Biochemist: The target is a prophage protein from Lactococcus: MQAKYRGQLVEVWKISHRPIRETWVRHAFEQERLSWNEWNKNVLNFESISGDLALVGDFLIQKDGRRFHVVSRENVQRDLVFIDTEANYKIGN

The starting nanobody, numbered sequentially along its chain, is: EVQLQASGGGLVQPGGSLRLSCAASGITISNYAMSWYRQAPGKQREVVATITRRGRAHYQDSVEGRFTISRDMAKNTVYLQMNSLKPEDTAVYFCNARDVFTPDDEYWGQGTQVTVSS

Predicted structure:
């Protein structure tokens, strides 16, 4: 799923326990750059220099196959503008 | 049917060693994150050690340097080598297999008792 974040095109995944369709997310789990926290399944472990917390329901973003960033569900409408390649009339995922 | 069979617990003196084994059937351990948990009486179950699909090990701070998680793919078995055992390590130890994508898809073994006392 794609969106604009601060005017830049990014890949987006809504963090969930559902089957993962996004190839970049599956690869990130396979490379162990992402993992589910051992103490709390609703926490996603990812490399973060600020110690940001990633929760189920938040949005994981990636630009150019590089560093991950999290947009909380509270900030999604402020910070992300979703792009639907099939139809531009749909709002969100 | 998926089974995780934990064994190797027992009674040891402080400073002693034990090796726990978790033999898996119905799954291939290389497809899962494999962990050892423990639960002391009156306490919450806690993760002790995890080995990832790529073989990277992670440990609880209180056991790092003393415990080693490993696996034998040919025997489909995960091990926990426990050295320099302390009374605070006394607990029932459980083996866990968790899907790396879907964490609700997990299996638990029956516990094996470890008792460390003088």
């Amino acid at each position: 799923m794609q969106a604009k974040y601060r005017g830049q095109l990014v890949e987006v995944w809504k963090i969930s326990h559902r089957p993962i369709r996004e190839t970049w997310v599956r690869h990130a789990f396979e490379q162990e750059r992402l993992s589910w926290n051992e103490w709390n399944k609703n926490v996603l472990n990812f490399e973060s220099i600020s110690g940001d917390l990633a929760l189920v329901g938040d949005f994981l973003i990636q630009k150019d196959g590089r560093r991950f960033h999290v947009v909380s569900r509270e900030n999604v409408q402020r910070d992300l503008v979703f792009i639907d390649t099939e139809a531009n009339y749909k709002i969100g995922n | 049917e998926v089974q995780l069979q934990a064994s190797g617990g027992g009674l040891v003196q402080p400073g002693g060693s034990l090796r726990l084994s978790c033999a898996a059937s119905g799954i291939t351990i290389s497809n899962y994150a494999m962990s050892w948990y423990r639960q002391a009486p009156g306490k919450q179950r806690e993760v002790v050690a995890t080995i990832t699909r790529r073989g990277r090990a992670h440990y609880q701070d209180s056991v790092e340097g003393r415990f080693t998680i490993s696996r034998d793919m040919a025997k489909n078995t995960v091990y926990l080598q426990m050295n320099s055992l302390k009374p605070e390590d006394t607990a029932v130890y459980f083996c866990n297999a968790r899907d790396v994508f879907t964490p609700d898809d997990e299996y638990w073994g029956q516990g094996t008792q470890v008792t460390v006392s003088s």

Structural biologist: All structures and binding outcomes here are computed predictions, not assay measurements.

Biochemist: Take T52I with P103D. In CDR2, the binder's Thr52 hydrogen-bonds to target Glu32; in CDR3, its Pro103 rests against target His17, Trp36 and Lys41. Is the pair favourable for binding?

Structural biologist: Strongly unfavourable, by prediction, with no reliable docking. Isoleucine lacks threonine's hydroxyl, and aspartate puts charge against aromatic rings; either could be responsible.

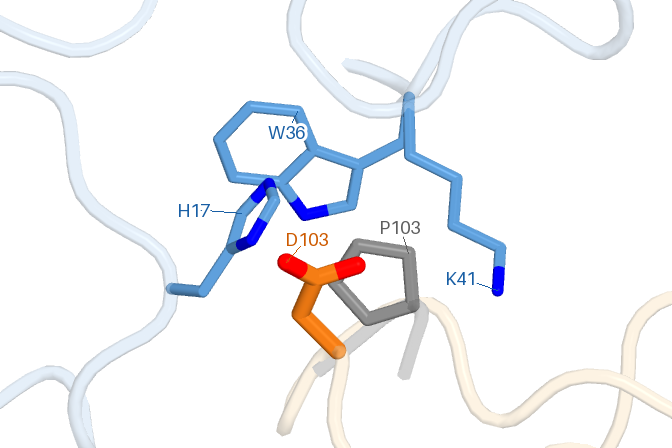
P103D overlaid on the earlier pose near target His17, Trp36 and Lys41, with the old side chain gray, the new orange and target residues blue. These views use one predicted model apiece and draw its polar contacts as dashes; the text goes by what most predictions agree on, which may be fewer bonds.

Biochemist: Consider R56T with F101L. Binder Arg56 grazes target Glu32, while Phe101 in CDR3 nestles among target Ile20, Arg26, Phe29 and Glu30, its backbone hydrogen-bonding to Trp36. Better, worse or the same?

Structural biologist: Predicted to be much worse. The binding mode becomes uncertain. Leucine may fill that patch less well than a ring, though arginine's charge is lost too.

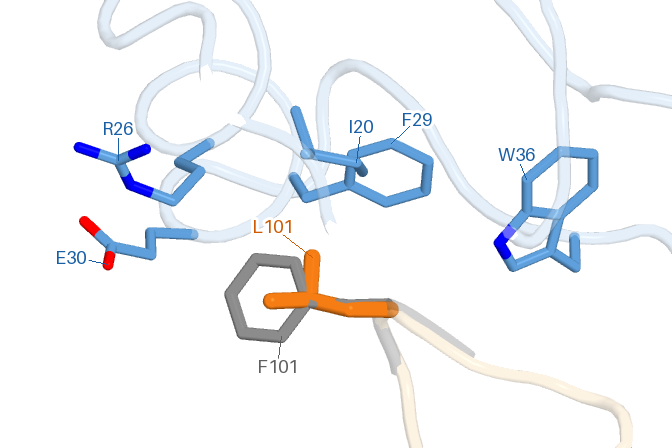
F101L beside target Ile20, Arg26, Phe29, Glu30 and Trp36.

Biochemist: How do T52Q and R98H compare? Thr52 has its bond to target Glu32, and CDR3's Arg98 lies against target Lys41, although both are positive.

Structural biologist: This mutant probably underperforms badly, and no clear pose emerges. Glutamine may be too long to replace threonine, and histidine too short to replace arginine.

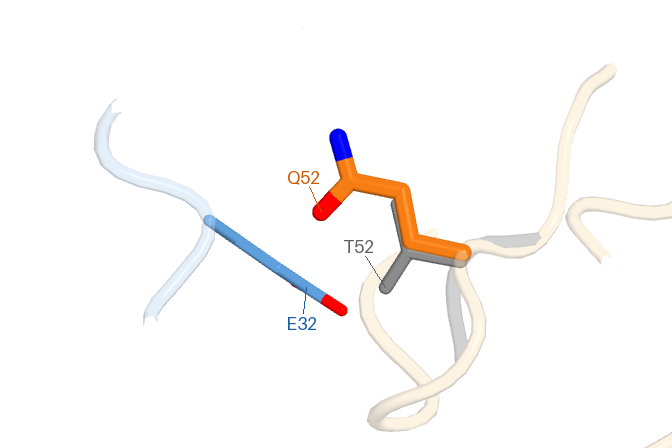
T52Q overlaid on the earlier pose near target Glu32.

Biochemist: Would R53P, R54L and V100I improve the binder? Its CDR2 residues Arg53 and Arg54 make backbone hydrogen bonds to target Glu32, which Arg54 also leans on. CDR3's Val100 skims target Phe29 and Trp36.

Structural biologist: Probably, yes; this becomes the working design. Pro53, lacking a backbone NH, only brushes target Glu32. Leu54 keeps its backbone bond and covers target Gln31 as well as Glu32, while Ile100 reaches Phe29 and Glu30 on the target helix. The added packing plausibly outweighs the lost bond.

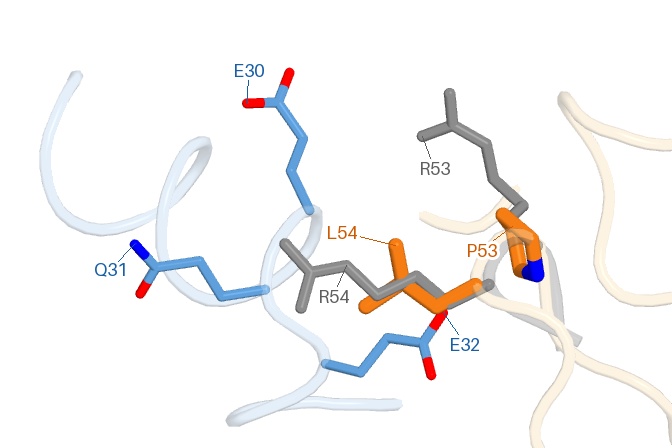
R54L and R53P beside target Glu30, Gln31 and Glu32.

Biochemist: Does adding H58K and I100R give tighter binding? CDR2's His58 hardly reaches target Glu38, and Ile100 sits against target Phe29 and Glu30.

Structural biologist: Yes, tighter in the prediction, so both carry forward. Lys58 forms a salt bridge with target Glu38. Arg100 only skims target Phe29, Glu30 and Trp36, and binder Pro103 loses a backbone bond to target Lys41. Positive charge likely suits these acidic surroundings, though neither substitution is isolated.

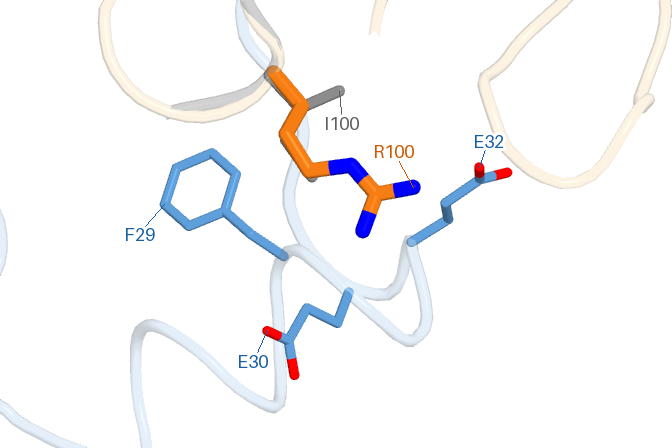
I100R beside target Phe29, Glu30 and Glu32.

Biochemist: Do L54E and R56Y reduce affinity? Leu54 covers target Gln31 and Glu32, and Arg56 by now forms a salt bridge with that glutamate.

Structural biologist: Yes, predicted affinity falls sharply, with no dependable pose. Adding an acid beside target Glu32 while removing its positive partner probably turns attraction into repulsion.

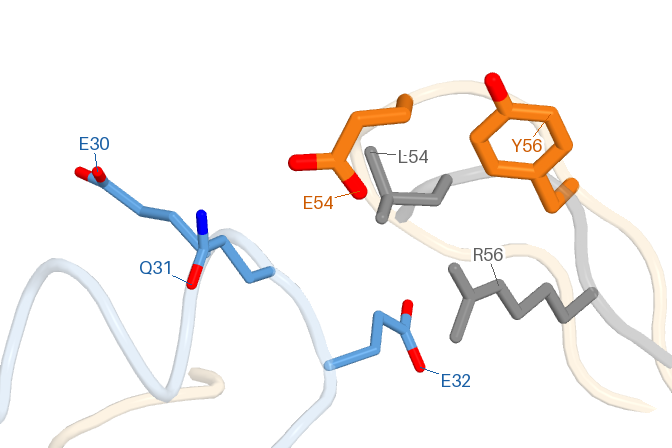
L54E and R56Y beside target Glu30, Gln31 and Glu32.

Biochemist: Are K58Y and D104G favourable? Both replace salt-bridging residues: Lys58 pairs with target Glu38, and CDR3's Asp104 with target Lys41.

Structural biologist: They are predicted to be unfavourable. Neither new residue keeps a stable contact, although binder Arg98 and Arg100 settle against target Lys41 and Glu30, respectively. That packing apparently cannot repay the lost charge pairing.

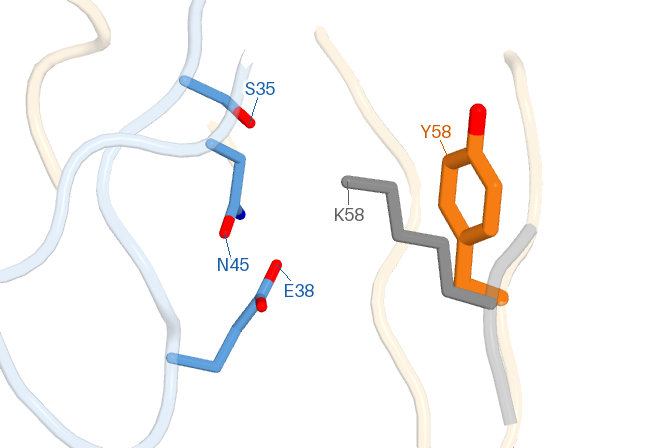
K58Y near target Ser35, Glu38 and Asn45.

Biochemist: Are R98Q, F101D and D104E better, worse or the same? Arg98 is near target Lys41, Asp104 pairs with it, and Phe101 occupies the patch around target Phe29.

Structural biologist: Far worse, as modelled, without a credible complex. I suspect aspartate at 101, which puts charge on a largely greasy patch beside target Glu30, but the other substitutions could contribute.

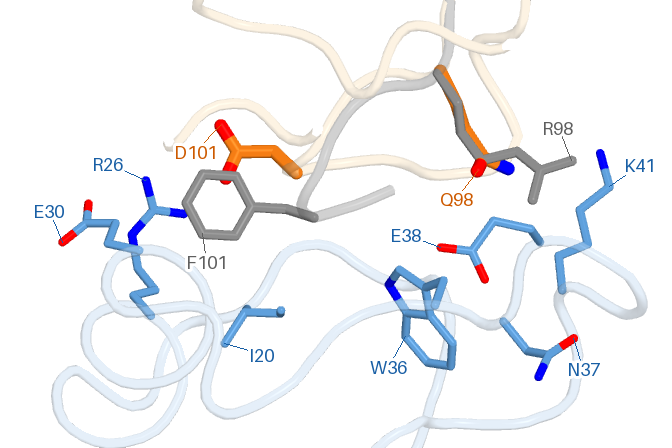
F101D and R98Q overlaid on the earlier pose near target Ile20, Arg26, Glu30, Trp36 and Lys41.

Biochemist: Evaluate F101S, P103R and E106D. Phe101 and Pro103 both contact target Trp36, and CDR3's Glu106 forms a salt bridge with target Lys41.

Structural biologist: They probably fall far short of the working design, and the docking is unresolved. Serine gives up the ring's surface, arginine may repel target Lys41, and aspartate has less reach than glutamate.

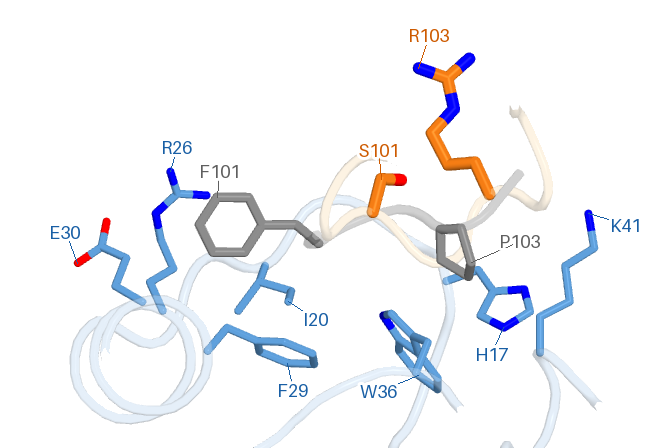
F101S and P103R overlaid on the earlier pose near target His17, Ile20, Phe29, Trp36 and Lys41.

Biochemist: Would R98H, F101Y and P103V help? Arg98 neighbours target Lys41, Phe101 lies against the target helix, and Pro103 against target His17, Trp36 and Lys41.

Structural biologist: Probably not; predicted binding is much worse and the pose unreliable. Tyrosine's hydroxyl may not fit, or valine may relax a loop shape that proline holds. Histidine at 98 remains a suspect too.

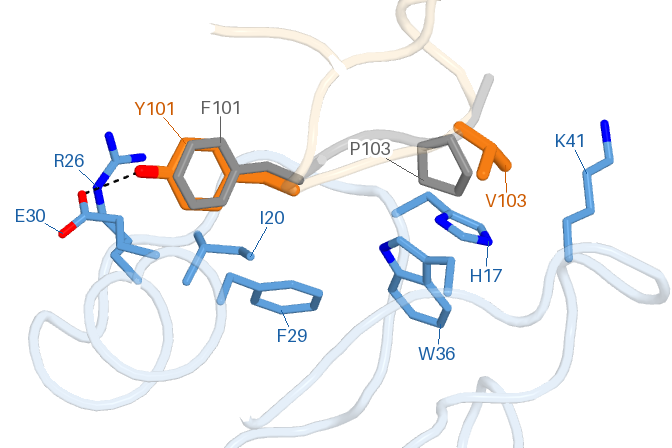
F101Y and P103V beside target His17, Ile20, Arg26, Phe29 and Trp36.

Biochemist: Do T102N and D104L give tighter binding? CDR3's Thr102 lightly touches target His17 and Trp36, and Asp104 pairs with target Lys41.

Structural biologist: Yes, predicted binding tightens, making this the working design. Asn102 stays peripheral, while Leu104 gives up the salt bridge and lies against target His17. Binder Arg98 and Arg100 gain packing on target Lys41 and Glu30. That bridge therefore looks dispensable; leucine may offer a replacement contact that glycine could not, though the accompanying substitutions differ.

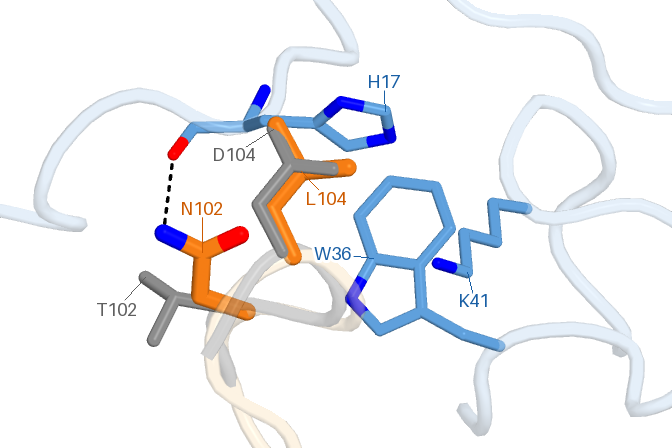
T102N and D104L beside target His17, Trp36 and Lys41.

Biochemist: Do P103D and L104V reduce affinity? Both old residues touch target His17, and Pro103 also meets Trp36 and Lys41.

Structural biologist: Yes, steeply, by prediction, leaving no trustworthy pose. Aspartate may again be a poor match for the target's rings, and valine may be too short for its His17.

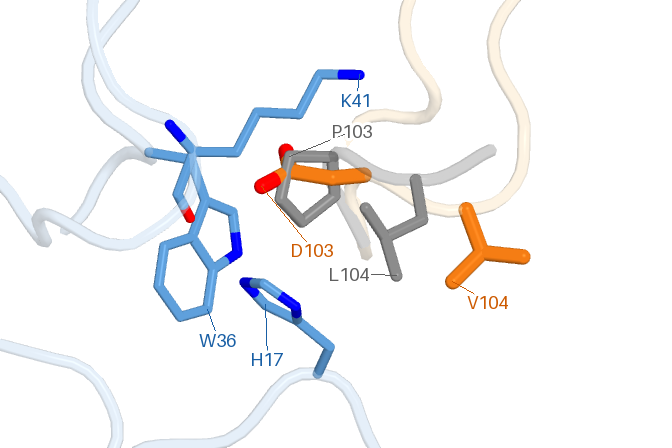
P103D and L104V overlaid on the earlier pose near target His17, Trp36 and Lys41.

Biochemist: Are R98G and F101L favourable? Arg98 now hydrogen-bonds to the backbone of target Asn37 and lies along Lys41. Phe101 still spans target Ile20, Arg26, Phe29 and Glu30.

Structural biologist: They are computed to be strongly unfavourable. Gly98 makes no lasting contact. Leu101 keeps the backbone bond to target Trp36 and most of the packing, but misses Glu30. Binder Leu54 leaves target Gln31, while Pro103 regains its backbone bond to target Lys41. The smaller side chains probably leave the interface underfilled.

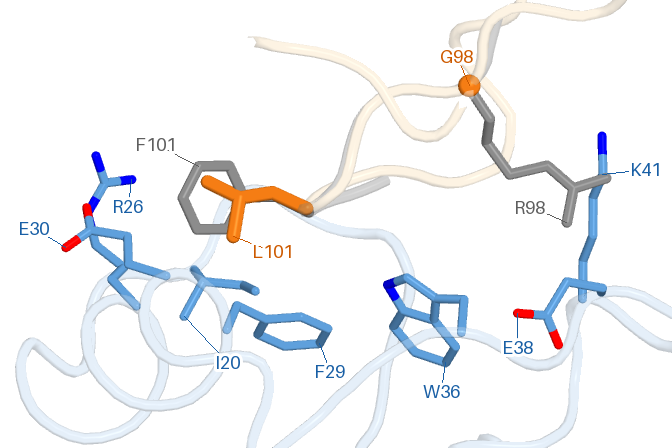
F101L and R98G beside target Ile20, Arg26, Phe29, Glu30, Trp36 and Lys41.

Biochemist: Are T50S, L54Y and P103S better, worse or the same? CDR2's Thr50 touches target Glu38, Leu54 covers target Gln31 and Glu32, and Pro103 rests on target His17, Trp36 and Lys41.

Structural biologist: Much worse in the prediction, with no convincing placement. The serines remove nonpolar surface, and tyrosine may crowd the end of the target helix.

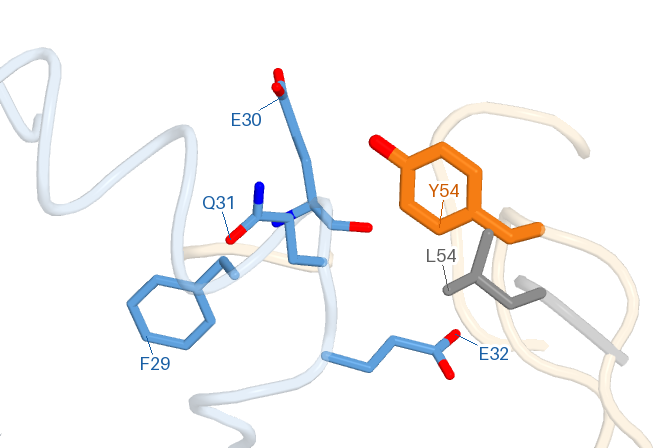
L54Y beside target Phe29, Glu30, Gln31 and Glu32.

Biochemist: How do T52N and P103D compare? Thr52 still bonds to target Glu32, and Pro103 keeps the same neighbours.

Structural biologist: They probably underperform by a wide margin, with the pose again in doubt. Asparagine can donate a hydrogen bond, but its geometry differs from threonine's. Every P103D mutant fares badly, which suggests, without proving, that the proline matters.

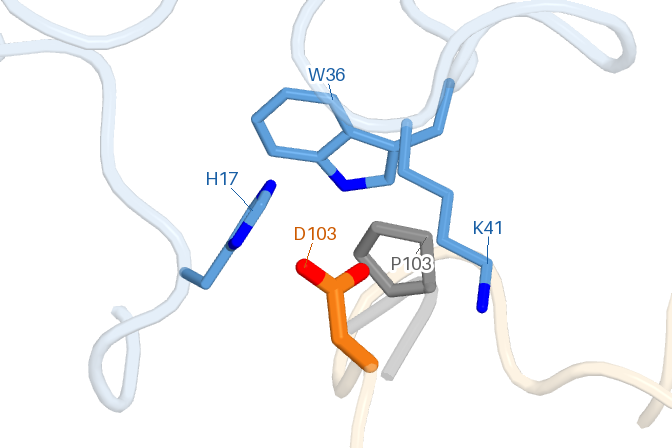
P103D overlaid on the earlier pose near target His17, Trp36 and Lys41.

Biochemist: Would R100Y and L104D improve things? Arg100 lies against target Glu30, and Leu104 against target His17.

Structural biologist: Probably not; predicted binding is far worse. Tyr100 contacts target Phe29, Glu32 and Ser35 instead of Glu30. Asp104 touches and hydrogen-bonds to target His17, and binder Leu54 loses target Gln31. These contacts don't readily explain so large a drop. Earlier working designs tolerate Asp104, so I tentatively suspect the tyrosine.

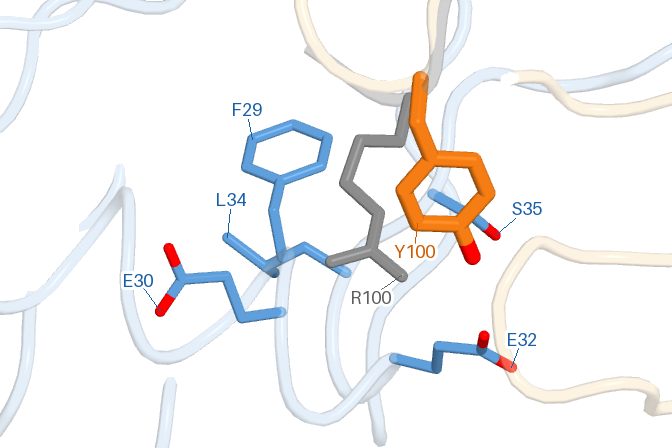
R100Y beside target Phe29, Glu30, Glu32, Leu34 and Ser35.

Biochemist: Which design is best overall?

Structural biologist: The one carrying R53P, R54L, H58K, V100R, T102N and D104L, predicted to bind far better than the start, with a confidently modelled interface: EVQLQASGGGLVQPGGSLRLSCAASGITISNYAMSWYRQAPGKQREVVATITPLGRAKYQDSVEGRFTISRDMAKNTVYLQMNSLKPEDTAVYFCNARDRFNPLDEYWGQGTQVTVSS

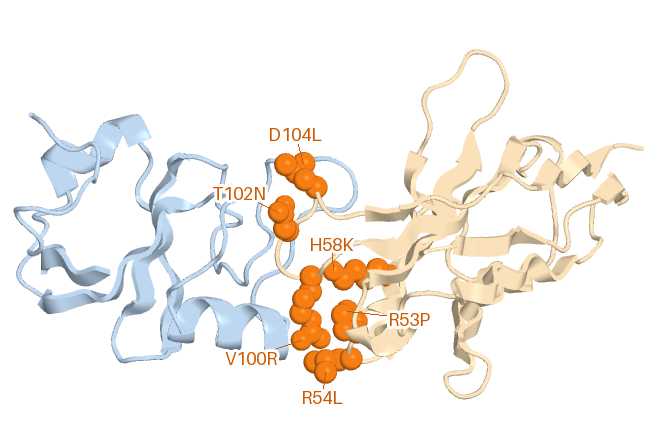
The final complex, with the target pale blue, the binder pale orange and side chains that differ from the start as orange spheres.

Biochemist: What does this target want from a binder?

Structural biologist: The predictions favour a nonpolar CDR3 core: Phe101 against target Ile20 and the helix around Phe29, Pro103 against target His17 and Trp36, and Leu104 beside His17. Binder Arg98 and Glu106 flank target Lys41, the arginine also bonding to the backbone of target Asn37.

They also favour positive partners for the target's acids: Arg56 for Glu32, Lys58 for Glu38, and Arg100 near Glu30. Around target Glu32, the binder's Thr52 supplies a small hydrogen-bonding side chain and Leu54 adds packing. Its Thr50 and framework residues Tyr37 and Val47 hold the target loop around Glu38.

Avoid acids facing the target's glutamates, and be wary of replacing binder Thr52, Arg98, Phe101 or Pro103, since every mutant doing so is predicted to be far worse. The substitutions all come in groups, so each position's individual role remains an inference.